# A nanobody against a heavy-metal-associated domain

Let's begin with an asparagine. It sits near the end of a target helix, beside a hydrophobic patch, and its amide can both donate and accept hydrogen bonds. Our target is a heavy-metal-associated domain-containing protein from Candidatus Scalindua sp., and our binder is a nanobody.

Here is the target: MLKQKNITVEITGMSCASCAQKIESAIGNAEGVSESIVNFATRKATVTGSVSAEEIHKIIEDLSYSVVKDEALAVSEESSSPS

And here is the starting design: QVQLVESGGGLVQPRGSLRLSCAASGFTDSIAMESWYRQAPGKEREMVSTIFLKSGITNYSDSVKGRFTISRDNAKNTVYLHMNSLKPEDTAVYYCNAFSKDDFPWGQGTQVTVSS

Here is the predicted structure of the unmutated complex.
């Protein structure tokens, strides 16, 4: 099975809920992204796939937003395990 | 207010090449990302290629990797899709789309037909 990662980052500069939906779609266009969910209320993006956290940071900054640099939002990995 | 106009579509033989252009006008400094999509008859619109303009990061669908190249000419505010080794399966209407802080415009599309 391919290893799938869940990356959670906090985004600053989102001023409205429609911005969250557009950022979600834009992240989904990047290579290695299987799923992208951006929550305006929590200011968090959860990205699933093979993409690196570094690449996600670059994409968010390209879109003119900022990523909170906090190790508590570090990558969690989902591996093939029985439970 | 960003407007996108596609051009460069046409009829081409298999294994041929074509260059599509997506010219942007209006508040083009706000454009952060541009994408090419395509839609063949009876199929859903699919992403073909994307470029993030500041970093230069690009992505391609598996069906076009190694054959298509996306690029941008900043002086002309134009994104290109260079299509090589064209196949009948590439026949579709090709659309460009932009991510802008104020607007998420689509072009009207340009037809690409690959037949022998």
């Amino acid at each position: 099975m391919l290893k799938q990662k869940n990356i959670t980052v906090e985004i600053t500069g989102m001023s409205c809920a429609s911005c969250a939906q557009k950022i979600e779609s834009a992240i989904g266009n990047a290579e290695g992204v299987s799923e992208s969910i951006v929550n305006f209320a929590t200011r968090k993006a959860t990205v699933t796939g093979s993409v690196s956290a570094e690449e996600i940071h670059k994409i968010i900054e390209d879109l003119s937003y900022s990523v909170v640099k906090d190790e508590a939002l570090a990558v969690s990995e989902e591996s093939s395990s029985p439970s | 207010q960003v407007q996108l106009v596609e051009s460069g579509g046409g009829l081409v033989q298999p294994r041929g090449s074509l260059r599509l252009s997506c010219a942007a006008s209006g508040f083009t400094d706000s454009i952060a990302m541009e994408s090419w999509y395509r839609q063949a008859p009876g199929k859903e619109r699919e992403m073909v290629s994307t470029i993030f303009l500041k970093s230069g990061i690009t992505n391609y669908s598996d069906s076009v990797k190694g054959r298509f190249t996306i690029s941008r000419d900043n002086a002309k505010n134009t994104v290109y899709l260079h299509m090589n080794s064209l196949k009948p399966e590439d026949t579709a209407v090709y659309y460009c789309n932009a991510f802008s802080k104020d607007d998420f415009p689509w072009g009207q599309g340009t037809q690409v037909t690959v037949s022998s």

Numbering runs sequentially along each chain and follows no antibody scheme. Every structure and binding outcome here is computed, not measured.

That asparagine is target Asn29, which hydrogen-bonds with the binder's Ser35, Tyr37 and Asn59. Nearby, binder Phe52 and Phe99 cover the hydrophobic patch, and binder Ser55 hydrogen-bonds to target Asp62. In each round, a script alters the best design so far, which we'll call the working design, and we compare the two.

## Round 1

We start with arginine in place of Ala32 in CDR1 and lysine in place of Asn59 in CDR2. Predicted binding is reduced. The arginine keeps alanine's contact with target Leu63 and adds a hydrogen bond to Ser64. The lysine still bonds to the target's Asn29 backbone but leaves Glu31, and binder Phe52 loses target Ala30. So an added hydrogen bond need not mean a better interface.

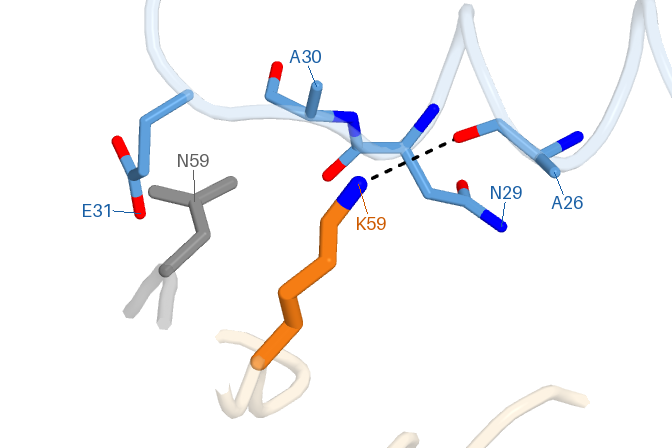
Lysine in place of Asn59 near target Asn29, Ala30 and Glu31, with the old side chain gray, the new one orange and target residues blue. The close-ups each come from a single predicted structure, whose polar contacts are dashed; the text goes by what most predictions agree on, which may be fewer bonds.

## Round 2

Next come isoleucine in place of Phe52 in CDR2 and asparagine in place of Phe99 in CDR3. Predicted affinity is far lower. Phe52 rests on target Ala30 and Ile59, while Phe99 nestles among target Lys22, Ile23, Ala26, Leu63 and Tyr65. The variant cannot be placed reliably. Losing both rings probably uncovers the hydrophobic patch, though we can't apportion the cost.

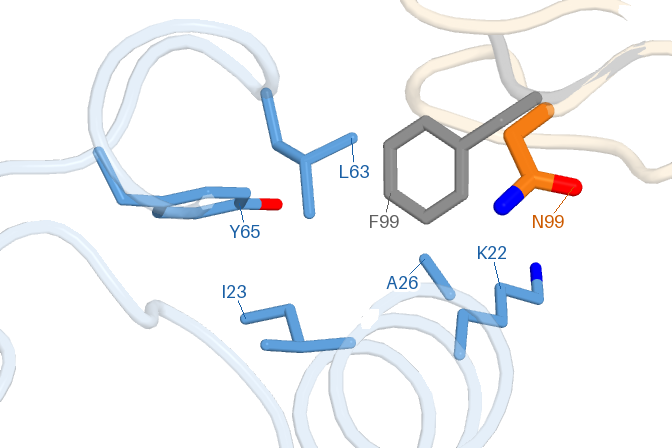
Asparagine in place of Phe99, overlaid on the working design's pose among target Lys22, Ile23, Ala26, Leu63 and Tyr65.

## Round 3

Within CDR3, we try proline in place of Phe99 and leucine in place of Phe104. This is predicted to impair binding severely. Both original rings touch target Lys22, and without them no dependable arrangement emerges. Proline could hardly fill the space Phe99 occupies, and it may also bend the loop.

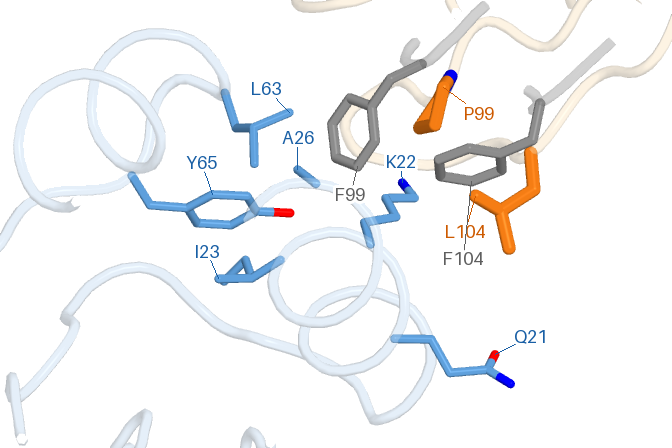
Proline in place of Phe99 and leucine in place of Phe104, near target Lys22, Ala26, Leu63 and Tyr65.

## Round 4

Leucine in place of Phe104 returns, now with isoleucine in place of Asn59. Predicted affinity is lower. Leucine still meets target Lys22, which gains hydrogen bonds from the CDR3 backbone. Isoleucine, however, only grazes target Asn29 and Glu31, and binder Phe52 slips off target Ala30. The missing amide, with its bond to the target backbone, is a plausible cause.

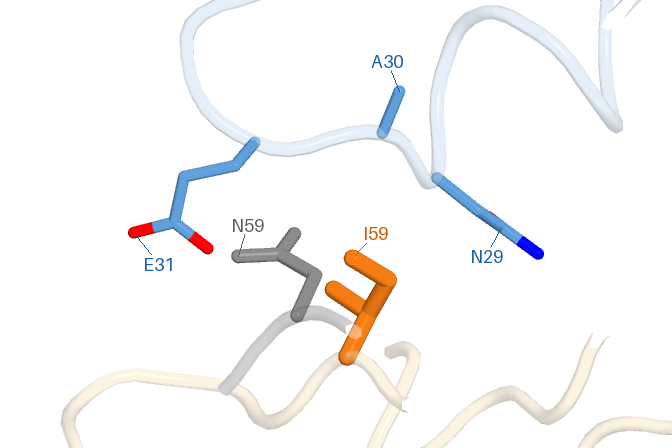
Isoleucine in place of Asn59 beside target Asn29, Ala30 and Glu31.

## Round 5

Now CDR2 receives methionine in place of Phe52 and leucine in place of Thr58. The pair is predicted to impair binding. Thr58 only brushes target Glu31, whereas Phe52 lies against target Ala30 and Ile59. The new contacts are uncertain, but a flexible chain may be a poor substitute for a flat ring.

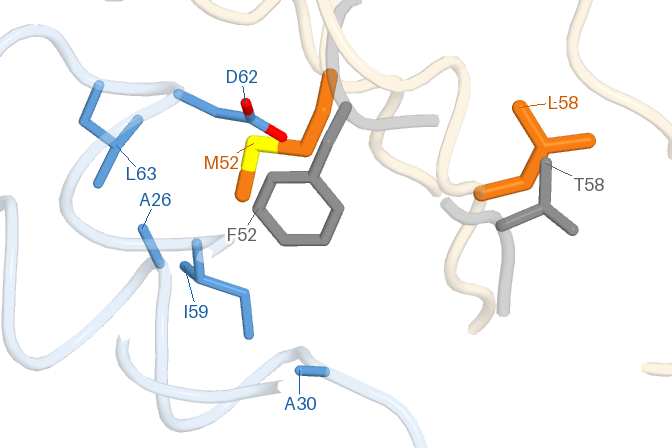
Methionine in place of Phe52 and leucine in place of Thr58, with target Ala26, Ala30, Ile59 and Leu63.

## Round 6

What about proline in place of Leu53, also in CDR2? Predicted binding is reduced. Neither residue holds a lasting contact with the target, and the only difference is extra packing of binder Asn59 against target Asn29. The contacts don't explain this one; perhaps proline's constrained backbone disturbs the loop.

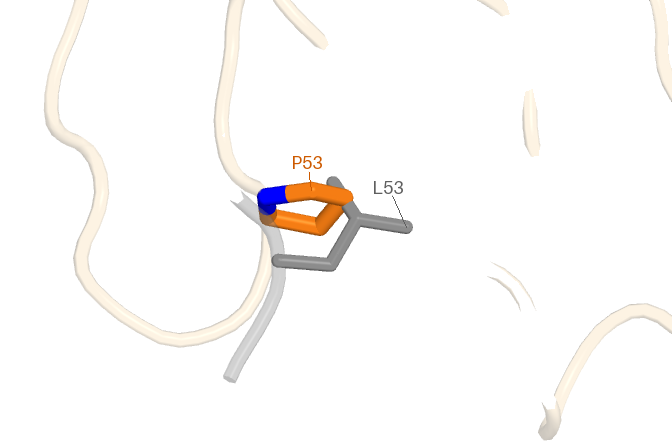
Proline in place of Leu53, with no target residue near enough to draw.

## Round 7

Take valine in place of Ala32 together with tyrosine in place of Phe52. Predicted binding is essentially unchanged. Valine touches target Leu63 as alanine does. Tyrosine preserves the ring's packing on target Ala30 and Ile59 and adds hydrogen bonds to the target backbone at Ala26 and Ala30. Those bonds may only repay the cost of taking a hydroxyl out of water. Neither replacement is kept.

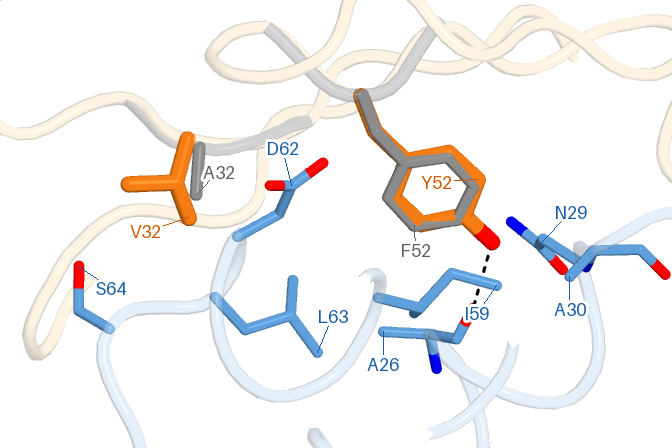
Tyrosine in place of Phe52 and valine in place of Ala32, with target Ala26, Ala30, Ile59 and Leu63.

## Round 8

Here we have threonine in place of Phe104, alone. Predicted affinity is about the same. Threonine still lies against target Lys22, and binder Ile57 picks up packing on target Glu55. Apparently this CDR3 position can do without a ring. We stay with the starting sequence.

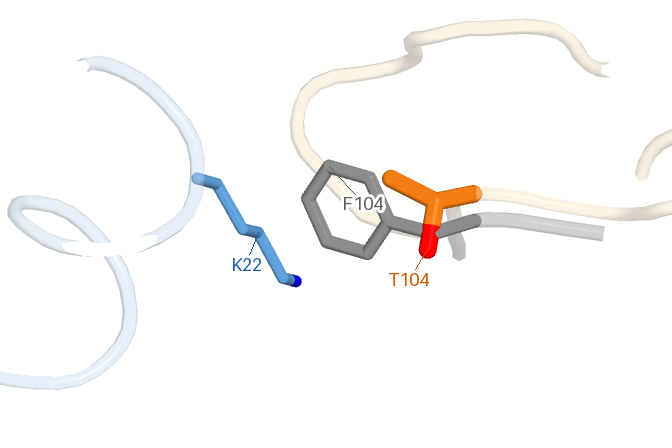
Threonine in place of Phe104 next to target Lys22.

## Round 9

Back in CDR2, we have lysine in place of Phe52 and valine in place of Lys54. Predicted binding is sharply reduced. The original residues contact target Ala30 and Ile59, and target Asp62, respectively; the variant finds no convincing fit. Putting a charge on a nonpolar surface could be costly, as could removing a positive charge beside an aspartate.

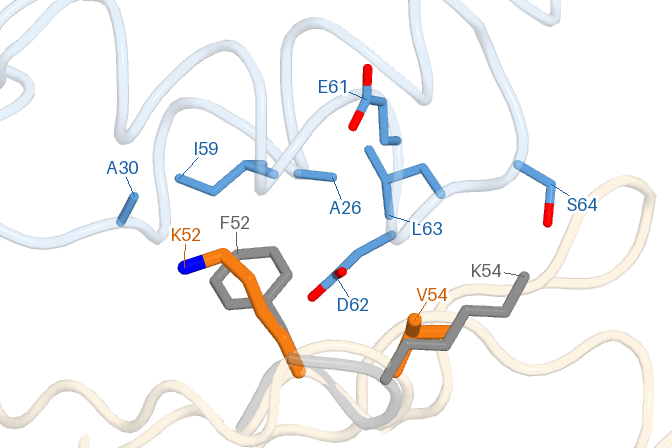
Lysine in place of Phe52 and valine in place of Lys54, overlaid on the working design's pose near target Ala30, Ile59 and Asp62.

## Round 10

Consider histidine in place of Met33 in CDR1, with glutamine in place of Ile57 in CDR2. Predicted affinity is much lower. Met33 leans on target Ala26, and Ile57 just reaches target Glu55. We have no trustworthy geometry for the variant, but both replacements make a hydrophobic side chain more polar, which may suit this surface poorly.

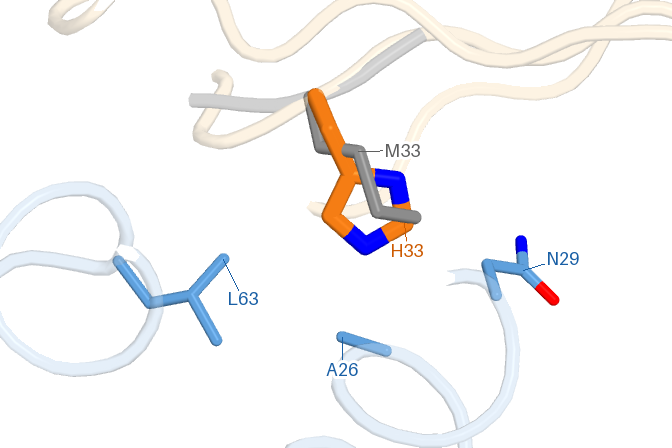
Histidine in place of Met33, superimposed on the working design's pose with target Ala26, Asn29 and Leu63.

## Round 11

This time it's phenylalanine in place of Asn59 and tyrosine in place of Phe99. Together they are predicted to impair binding. The new phenylalanine reaches target Glu55 and Ile59 but gives up the bond to the Asn29 backbone. The tyrosine retains target Lys22, Ala26 and Leu63 while losing Ile23 and Tyr65, perhaps because its hydroxyl shifts the ring. Either loss could matter.

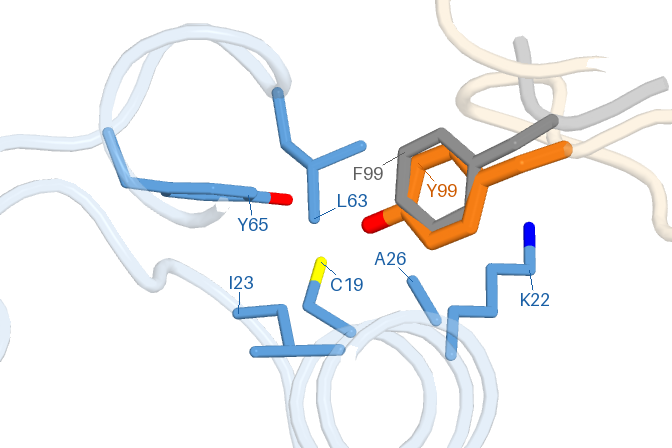
Tyrosine in place of Phe99 among target Lys22, Ile23, Ala26, Leu63 and Tyr65.

## Round 12

Now we see tryptophan in place of Asn59 by itself. Predicted binding is greatly reduced. Asparagine bonds to the target's Asn29 backbone and fits against Ala30 and Glu31; with tryptophan, the docking becomes uncertain. Here one position is responsible. Since the lysine, isoleucine and phenylalanine variants also fall behind, we can infer a preference for a compact amide.

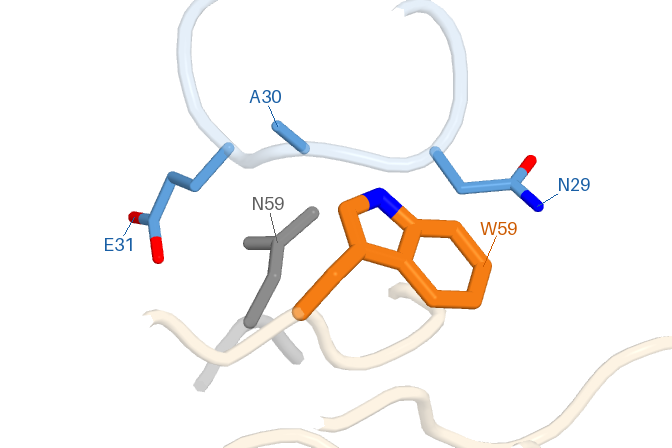
Tryptophan in place of Asn59 near target Asn29, Ala30 and Glu31.

## Round 13

Next are isoleucine in place of Leu53 and methionine in place of Phe104. Predicted binding is improved. Isoleucine brushes target Asp62, where leucine has no steady contact. Methionine takes over the packing on target Lys22, and the backbone of binder Asp102 gains a hydrogen bond to that lysine. A flexible side chain may help CDR3 settle, but we can't credit either replacement alone. Both enter the working design.

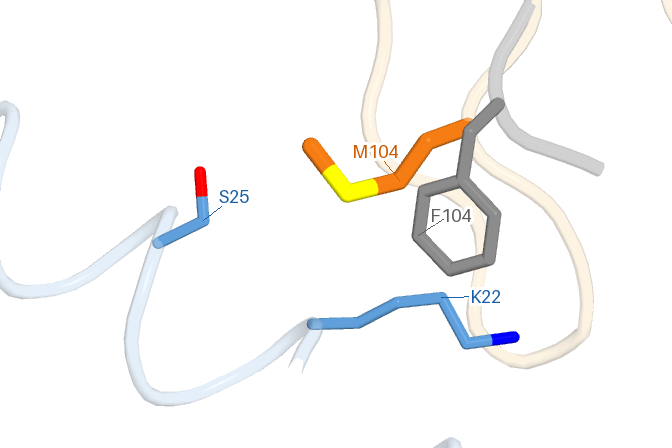
Methionine in place of Phe104 beside target Lys22 and Ser25.

## Round 14

We move to aspartate in place of Ser55 in CDR2 and leucine in place of Lys101 in CDR3. Predicted affinity is far lower. Ser55 hydrogen-bonds to target Asp62 through both backbone and side chain, and Lys101 lies on target Tyr65. The variant has no reliable placement. Repulsion between the aspartates is a reasonable suspect, although losing the lysine may contribute.

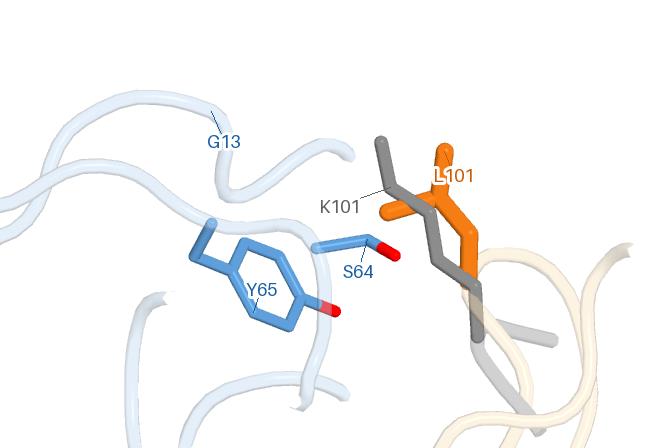
Leucine in place of Lys101 near target Gly13, Ser64 and Tyr65.

## Round 15

What happens with just leucine in place of Phe52? It is predicted to impair binding severely. In the working design, the ring touches target Ala30, Ile59 and Asp62; with leucine, no well-defined complex emerges. Leucine is hydrophobic too, so shape seems to matter. Of the variants at this position, only the one with tyrosine holds its ground.

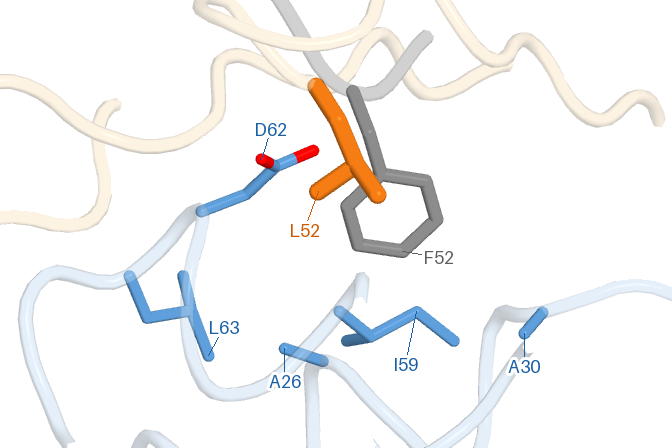
Leucine in place of Phe52 with target Ala30, Ile59 and Asp62.

## Round 16

Now take alanine in place of Ser30 in CDR1 and phenylalanine in place of Ile57 in CDR2. Predicted affinity is higher. Binder position 30 makes no lasting contact either way. Ile57 by now rests on target Glu55 and Lys58, and the ring extends that packing to target Ile59, although binder Lys65 loses a salt bridge to target Glu31. Broader nonpolar coverage is a plausible explanation, but the replacements aren't tested separately. We carry both forward.

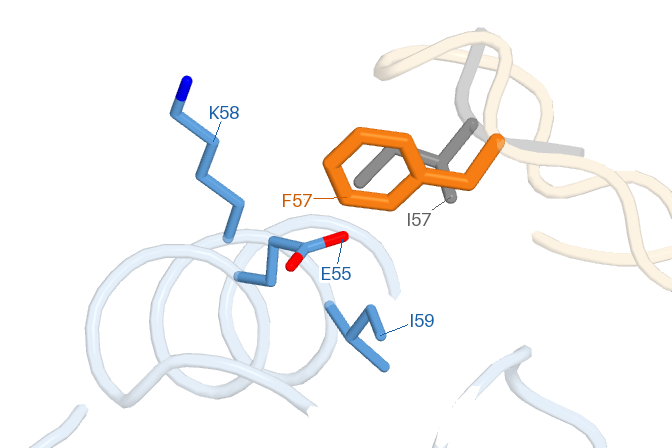
Phenylalanine in place of Ile57 beside target Glu55, Lys58 and Ile59.

## Round 17

In CDR1, we try glycine in place of Ala32. This is predicted to improve binding. Alanine sits against target Leu63, whereas glycine only skims target Asp62 and Leu63, so the contacts offer no clear explanation. Removing the methyl group might ease crowding or free the backbone. Glycine joins the working design.

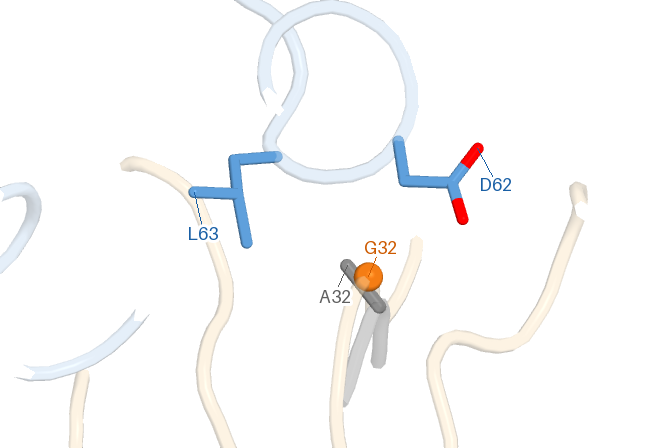
Glycine in place of Ala32 near target Asp62 and Leu63.

## Round 18

At the same position comes histidine in place of Gly32. Predicted binding is reduced. Where glycine hardly meets the target, histidine bonds to the target's Asp62 backbone and presses on Leu63 and Ser64. Meanwhile, binder Lys101 loses its contact with that serine. As with arginine earlier, bulk here may cost more than its contacts return, and glycine stays.

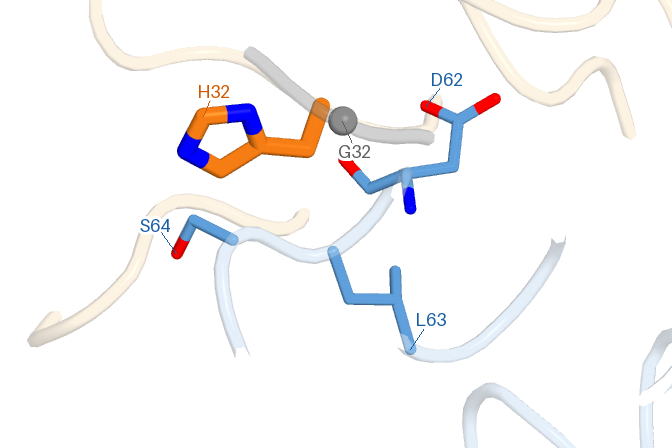
Histidine in place of Gly32 with target Asp62, Leu63 and Ser64.

## What this target wants

The best design overall is the one from round 17: QVQLVESGGGLVQPRGSLRLSCAASGFTDAIGMESWYRQAPGKEREMVSTIFIKSGFTNYSDSVKGRFTISRDNAKNTVYLHMNSLKPEDTAVYYCNAFSKDDMPWGQGTQVTVSS

It carries alanine in place of Ser30, glycine in place of Ala32, isoleucine in place of Leu53, phenylalanine in place of Ile57 and methionine in place of Phe104. Its predicted affinity is far higher than the starting design's, and its interface is modelled with confidence.

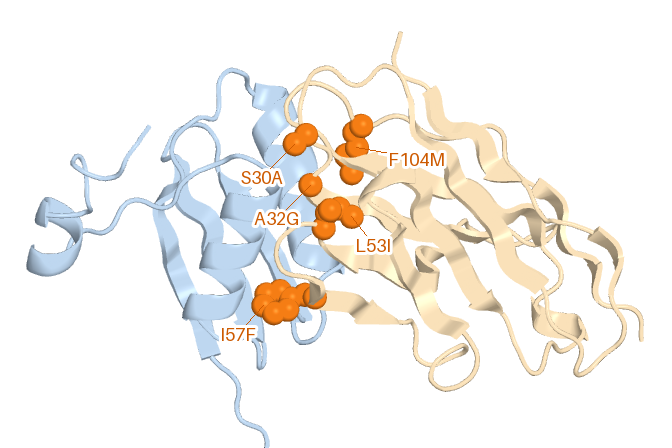
The whole final complex, with the target pale blue, the binder pale orange and the side chains that differ from the start as orange spheres.

The predictions favor aromatic rings over the hydrophobic patch: binder Phe99 among target Ile23, Ala26, Leu63 and Tyr65, and binder Phe52 and Phe57 around target Ile59. Tyrosine appears tolerable at binder position 52, and binder Met33 adds nonpolar cover on target Ala26.

They also favor keeping the polar partners: binder Ser35, Tyr37, Thr50 and Asn59 around target Asn29, and binder Ser55 on target Asp62. At the binder's edges, glycine does best at position 32, Lys101 lies along target Ser64 and Tyr65, and position 104 can meet target Lys22 without a ring.

Finally, the predictions argue against nonaromatic residues at binder position 52, bulk at 32 or 59, and proline at 53. On the weaker evidence of paired replacements, they also discourage replacing Phe99, making 33 and 57 polar, or setting a negative charge opposite target Asp62.